Designing a minibinder against a Eubacteriales ferredoxin-type protein

The target is a 4Fe-4S ferredoxin-type domain-containing protein from Eubacteriales, and its site is a mostly helical surface with adjoining loops.

Target sequence: MKNDFRGNCVYCGHCQPCPSEIDIATVNKYMDIARLTPEHVPPSIKSHYQNLLHRGDECIGCRSCEKRCPFGVPVIENMAEASRVFGMGGNKASAE

Starting minibinder, 87 residues: SLPPAAQRAIAREHARRAVEVVGRAQKNGEYPVDRITQFVDQIPASDMRVLQRNMDSFEDFFEMHAREAGLKGVEDAMRAALILIRP

Backbone model:
Amino acid sequence: MKNDFRGNCVYCGHCQPCPSEIDIATVNKYMDIARLTPEHVPPSIKSHYQNLLHRGDECIGCRSCEKRCPFGVPVIENMAEASRVFGMGGNKASAE
Amino acid sequence: SLPPAAQRAIAREHARRAVEVVGRAQKNGEYPVDRITQFVDQIPASDMRVLQRNMDSFEDFFEMHAREAGLKGVEDAMRAALILIRP
């Protein structure tokens, strides 16, 4: 049953609004996939993350999302980890 | 709008194709998770809505087809697909 998802994102969007406008549910989906094969991030998932308008490195740590989440998802930690796994926005540099 | 049996048939066919993609990836030394995520990205939106309503059937058919094909080590690929399908 879905109520046994304690600590795990169910992609419901109740964490919104985010002041940095991060699509938290979508970032969490990509992180959940990356965690399945931590030695190899699927290129299509990395591309999807990189195409997001606002990415995890834009998190300001305000905790509003975590206060709203009924499932105890560690959103701030997930945003920081997404930046390590998929790359930070600045690392893509406008030169490309 | 589709009868339940037609919905299950759509889920079964996509599951069969997903198993073929994973099996081919394993045979070719490719990452199954890469190929199955690309496969899911290409599913038409109308079929995606059917899969979202029939995720348990998709999972059951995937496991059945994988077992019939003798594939091992496919659970991570299956779960990646389910995460992408989930609304």

The site comprises target Lys29, Asp32, Ile33, Leu36, Pro43, Ser44, Ile45 and His48 in helices, with Val10, Tyr11, Thr37, His40 and Pro42 in loops. All structures and outcomes here are computed predictions about the interface, not measurements. Each round modifies the parent sequence, meaning the best design so far, and is compared with it.

1. What do A80M, I83G and L84K do in binder helix 5? All the original residues touch target Ile33. Binder Ile83 also meets target Tyr11, Lys29 and Asp32, while binder Leu84 reaches target Ile45. Result: A large predicted loss, so the starting design stays. The variant cannot be placed reliably on the target. Removing one hydrophobic side chain and charging another probably disrupts the packing around Ile33, though no substitution is isolated.

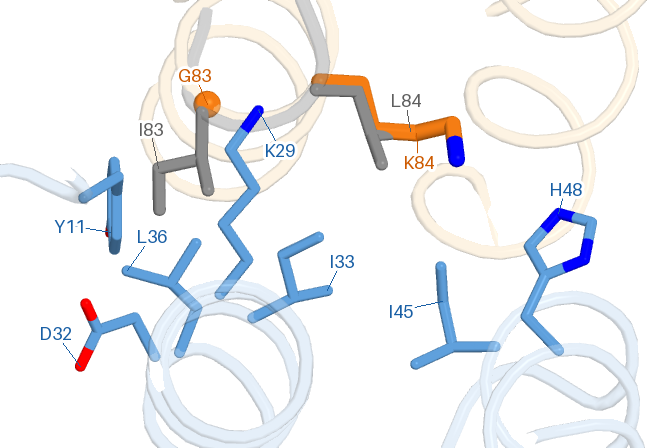
I83G and L84K overlaid on the parent pose, with old side chains gray, new ones orange, and target Tyr11, Lys29, Asp32, Ile33, Leu36, Ile45 and His48 blue. In every panel, a dashed line is a polar contact in that particular model; a bond that most other predictions lack is treated as absent in the text.

2. How does G23K fare? Binder Gly23 sits in helix 1, without lasting target contact. Result: Computed binding goes down sharply, and glycine stays. The lysine also finds no steady partner. Elsewhere, binder Tyr31 gains target Glu39, binder Thr37 trades its hydrogen bond to target Ser44 for packing, and binder Val33 and Ala80 lose target Pro42 and Ile33, respectively. A long side chain may disturb how the binder's helices fit together.

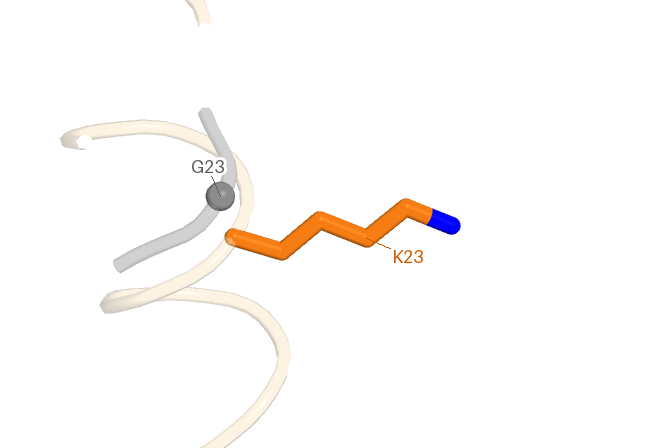
G23K, with no target residue near enough to draw.

3. What follows from D76L, R79H and R86Q? Binder Asp76 and Arg79, in helix 5, lie against target Leu36. Binder loop residue Arg86 rests on target Tyr11 and makes a backbone hydrogen bond to target Lys29. Result: The predicted effect is strongly negative, and none is kept. No dependable bound arrangement emerges. Shortening the arginines may remove useful packing, but the individual effects cannot be separated.

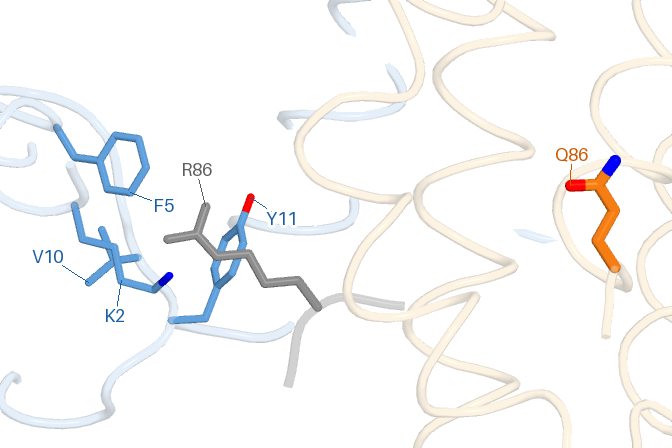
R86Q overlaid on the parent pose, with target Lys2, Phe5, Val10 and Tyr11.

4. What happens when Y31F removes a hydroxyl? Binder Tyr31 sits in a loop against target His40. Result: Computed binding is about the same, and the parent sequence stands. Phenylalanine keeps His40 and adds target Thr37 and Pro42. The hydroxyl therefore seems dispensable, and the added contacts bring no evident benefit.

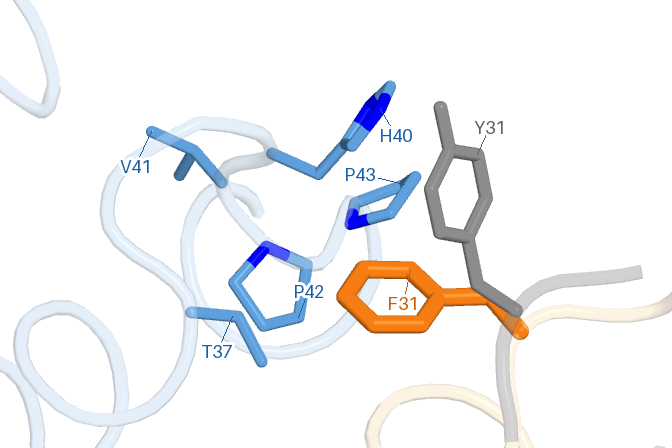
Y31F beside target Thr37, His40, Val41, Pro42 and Pro43.

5. What comes of Q38H, L84Y and R86I? Binder Gln38, in helix 2, grazes target Ser44. Binder Leu84 meets target Ile33 and Ile45, and binder Arg86 meets target Tyr11 and Lys29. Result: The set is dropped after a large predicted loss. The histidine has no stable contact, the isoleucine preserves the arginine's contacts, and the tyrosine adds target Tyr30 and a hydrogen bond to target His48. These contacts do not explain the decline.

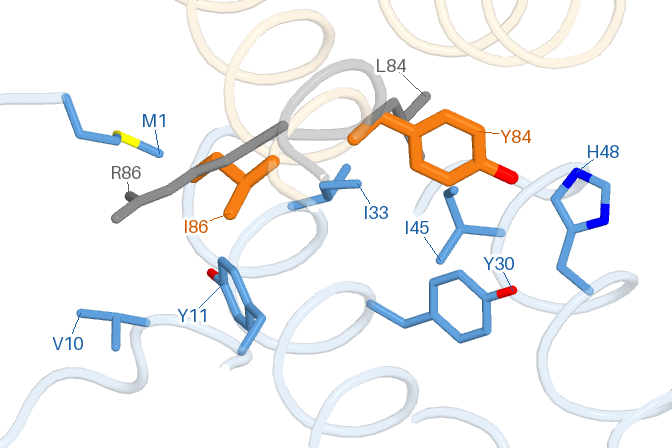
L84Y and R86I with target Val10, Tyr11, Tyr30, Ile33, Ile45 and His48.

6. How do Y31F, D34H and D76E act together? Binder Tyr31 and helix 2 residue Asp34 touch target His40, the aspartate also hydrogen bonding to it. Binder Asp76 touches target Leu36. Result: The predicted effect is negative, so nothing carries forward. The new histidine bonds to the His40 backbone and spreads along target His40 through Pro43. Phenylalanine keeps His40, but glutamate only skims target Leu36 and Thr37, and binder Val33 and Ala80 lose target Pro42 and Ile33. Since Y31F alone is neutral, the other substitutions are likelier causes.

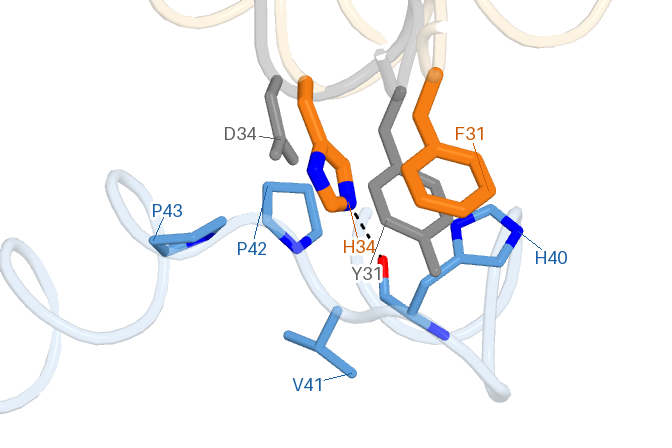
D34H and Y31F alongside target His40, Val41, Pro42 and Pro43.

7. What does V33P do in helix 2? Binder Val33 leans on target Thr37 and Pro42. Result: Computed binding goes down, and valine stays. Proline only brushes those residues. Binder Tyr31 gains hydrogen bonds to target Thr37 and the His40 backbone, while binder Asp34 loses His40 and binder Thr37 loses its bond to target Ser44. Proline's constrained ring may shift how this helix sits.

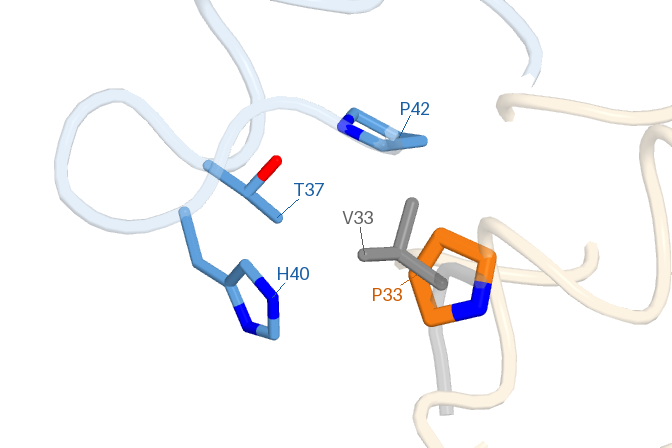
V33P near target Thr37, His40 and Pro42.

8. What is the effect of T37F, D41L and A80I? In helix 2, binder Thr37 hydrogen bonds to target Ser44 and touches target Ile45, while binder Asp41 hydrogen bonds to target His48. Binder Ala80 meets target Ile33. Result: A large predicted loss leaves the parent sequence in place. The variant's position on the target is uncertain. Larger side chains may crowd the interface, and leucine cannot replace the aspartate's hydrogen bond.

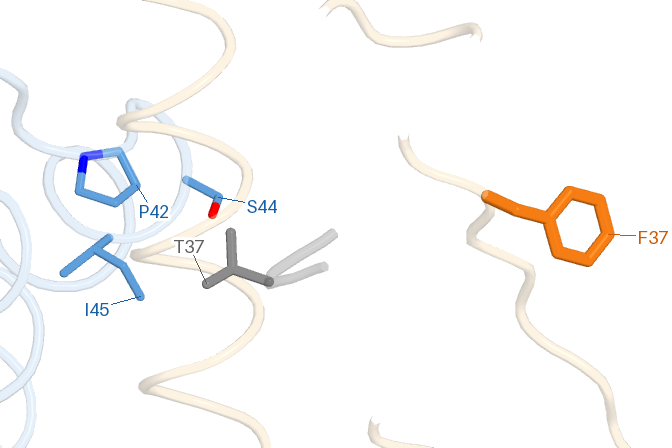
T37F overlaid on the parent pose, with target Pro42, Ser44 and Ile45.

9. How does the design respond to Y31S? The binder's loop tyrosine rests against target His40. Result: There is a predicted loss, and serine is not kept. It scarcely reaches His40. Binder Asp34 leaves His40 for target Pro43 and hydrogen bonds with target Ser44, while binder Val33 loses target Thr37. Given the neutral Y31F, position 31 seems to need more nonpolar surface than serine offers.

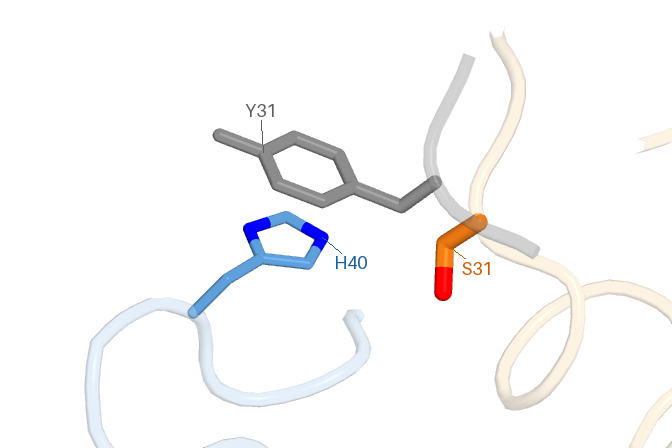
Y31S next to target His40.

10. What does I83M change? Binder Ile83, in helix 5, sits among target Tyr11, Lys29, Asp32 and Ile33. Result: Computed binding goes far down, so isoleucine remains. Methionine keeps Asp32 and Ile33 and makes a backbone hydrogen bond to Lys29, but no longer packs against Tyr11 or Lys29. Binder Thr37 loses its bond to target Ser44, and binder Ala80 loses target Ile33. Both side chains are hydrophobic, so isoleucine's branched shape probably matters.

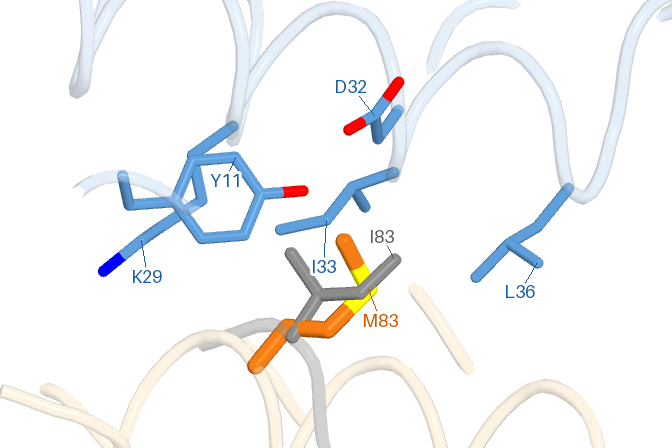
I83M among target Tyr11, Lys29, Asp32, Ile33 and Leu36.

11. What happens with Y31P, D34E and T37V? Binder Tyr31 and Asp34 contact target His40, while binder Thr37 hydrogen bonds to target Ser44 and touches target Ile45. Result: The predicted effect is positive, and all three enter the parent sequence. Proline retains His40. Glutamate instead lies against target Pro43 and Ser44, hydrogen bonding to the serine's backbone and side chain. Valine covers Ser44 and Ile45, although binder Leu84 loses Ile45. Plausibly, the longer carboxylate satisfies the serine while valine suits the nonpolar isoleucine. No single substitution earns the credit, and similar Ser44 bonds accompany a predicted loss in round 9.

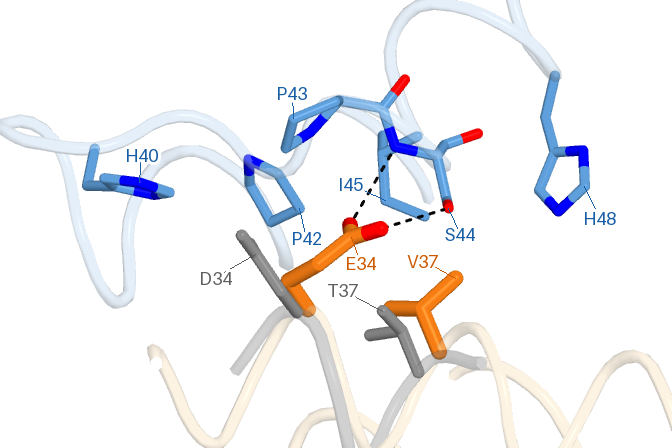
D34E and T37V with target His40, Pro42, Pro43, Ser44, Ile45 and His48.

12. Where do E34M, D41H and R86F lead? Binder Glu34 and Asp41 hydrogen bond to target Ser44 and His48, respectively, and binder Arg86 contacts target Tyr11 and Lys29. Result: The predicted loss is large, and the set is discarded. No reliable complex is modelled. Removing both carboxylates may cost helix 2 its polar anchors, although R86F could also contribute.

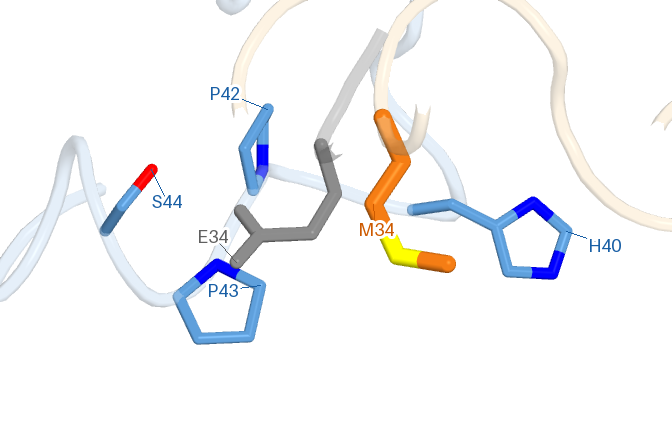
E34M near target His40, Pro42, Pro43 and Ser44.

13. How do E34S, L84D and P87E fare? Binder Glu34 engages target Pro43 and Ser44, binder Leu84 touches target Ile33, and the binder's terminal Pro87 grazes target Tyr11 and Lys29. Result: The parent sequence stays, as the predicted effect is strongly negative. The bound geometry is too uncertain to assign contacts. Serine may be too short to reach Ser44, and aspartate probably makes a poor neighbor for Ile33.

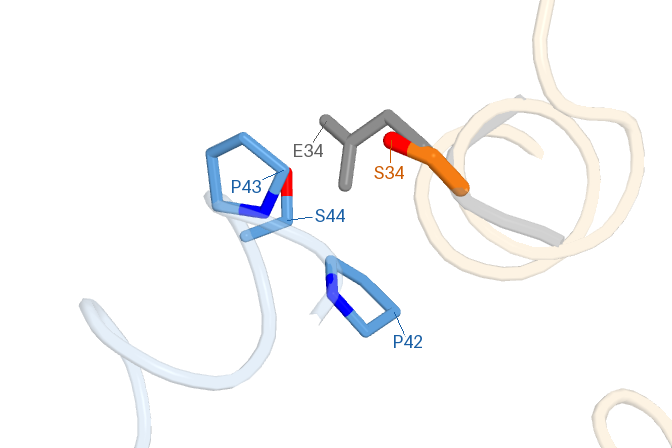
E34S overlaid on the parent pose, with target Pro42, Pro43 and Ser44.

14. What comes of A6E? Binder Ala6, in helix 1, has no persistent target contact. Result: Computed binding goes up, and A6E joins the parent sequence. Glutamate has no steady target partner either, so the contacts do not explain the gain. An effect on helix stability or overall charge is possible.

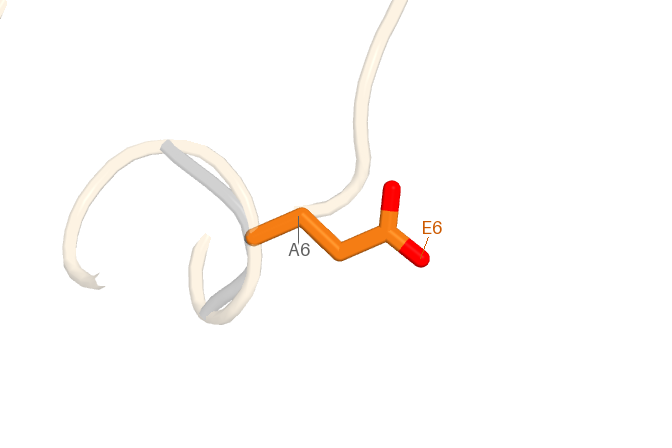
A6E, with no target residue within drawing range.

15. What does the charge reversal D76K do? Binder Asp76, in helix 5, lies against target Leu36. Result: The predicted effect is roughly neutral, and aspartate stays. Lysine keeps the packing and adds a hydrogen bond to the Leu36 backbone. The sign of the charge seems to matter little beside this uncharged residue.

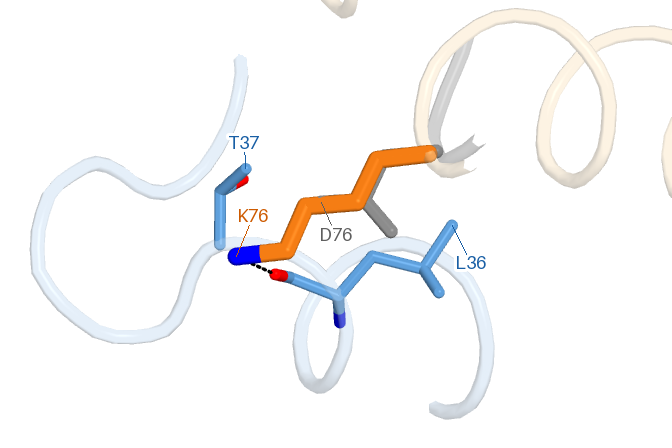
D76K beside target Leu36 and Thr37.

16. What follows from P31M, E34K and I83E? Binder Pro31 touches target His40, and binder Glu34 engages target Pro43 and Ser44. Binder Ile83 nestles among target Tyr11, Lys29, Asp32 and Ile33. Result: Computed binding goes down steeply, and none is kept. The variant finds no convincing placement. Lysine cannot accept hydrogen bonds as glutamate does, and a carboxylate at position 83 may be repelled by Asp32, but the causes remain unseparated.

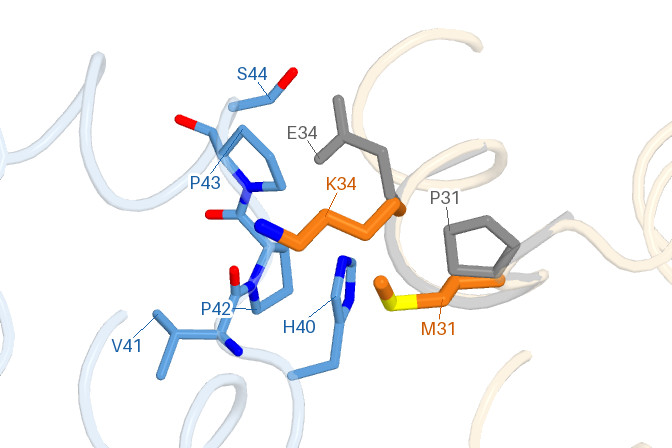
E34K and P31M overlaid on the parent pose, with target His40, Val41, Pro42, Pro43 and Ser44.

The best design overall comes from round 14 and carries A6E, Y31P, D34E and T37V. It shows a large predicted gain over the start, with a confidently modelled interface.

Final sequence: SLPPAEQRAIAREHARRAVEVVGRAQKNGEPPVERIVQFVDQIPASDMRVLQRNMDSFEDFFEMHAREAGLKGVEDAMRAALILIRP

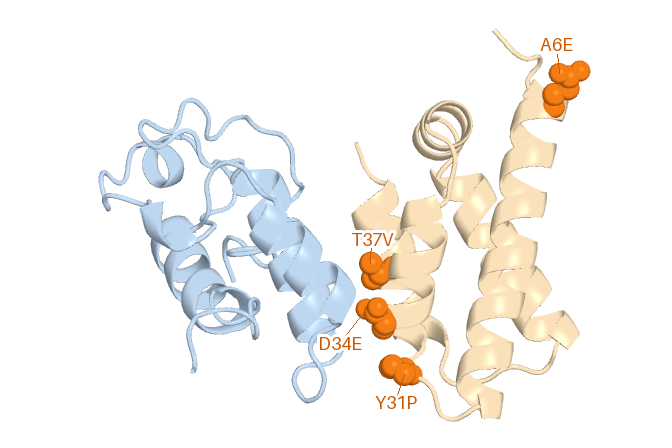
The whole final complex, with the target pale blue, the binder pale orange, and side chains that differ from the start as orange spheres.

What does this target want from a binder? On helix 5, the predictions favor nonpolar Ala80, Ile83 and Leu84 around target Ile33. The evidence is clearest for isoleucine at 83, where even methionine brings a large predicted loss. Binder Asp76 and Arg79 cover target Leu36, with lysine also tolerated at 76. Binder Arg86 meets target Tyr11 and Lys29, though it is never tested alone.

Around helix 2, the predictions favor binder Pro31, Glu34 and Val37 as a set: a ring against target His40, a carboxylate bonded to target Ser44, and a small hydrophobic side chain on target Ile45. They also favor keeping binder Val33 against target Thr37 and, less certainly, binder Asp41 bonded to target His48. Away from the interface, they prefer glutamate to alanine at binder position 6.

The predictions disfavor lysine at binder position 23, serine at 31 and proline at 33. Combinations that put charge at 83 or 84, or remove the carboxylate at 34 or 41, also bring predicted losses.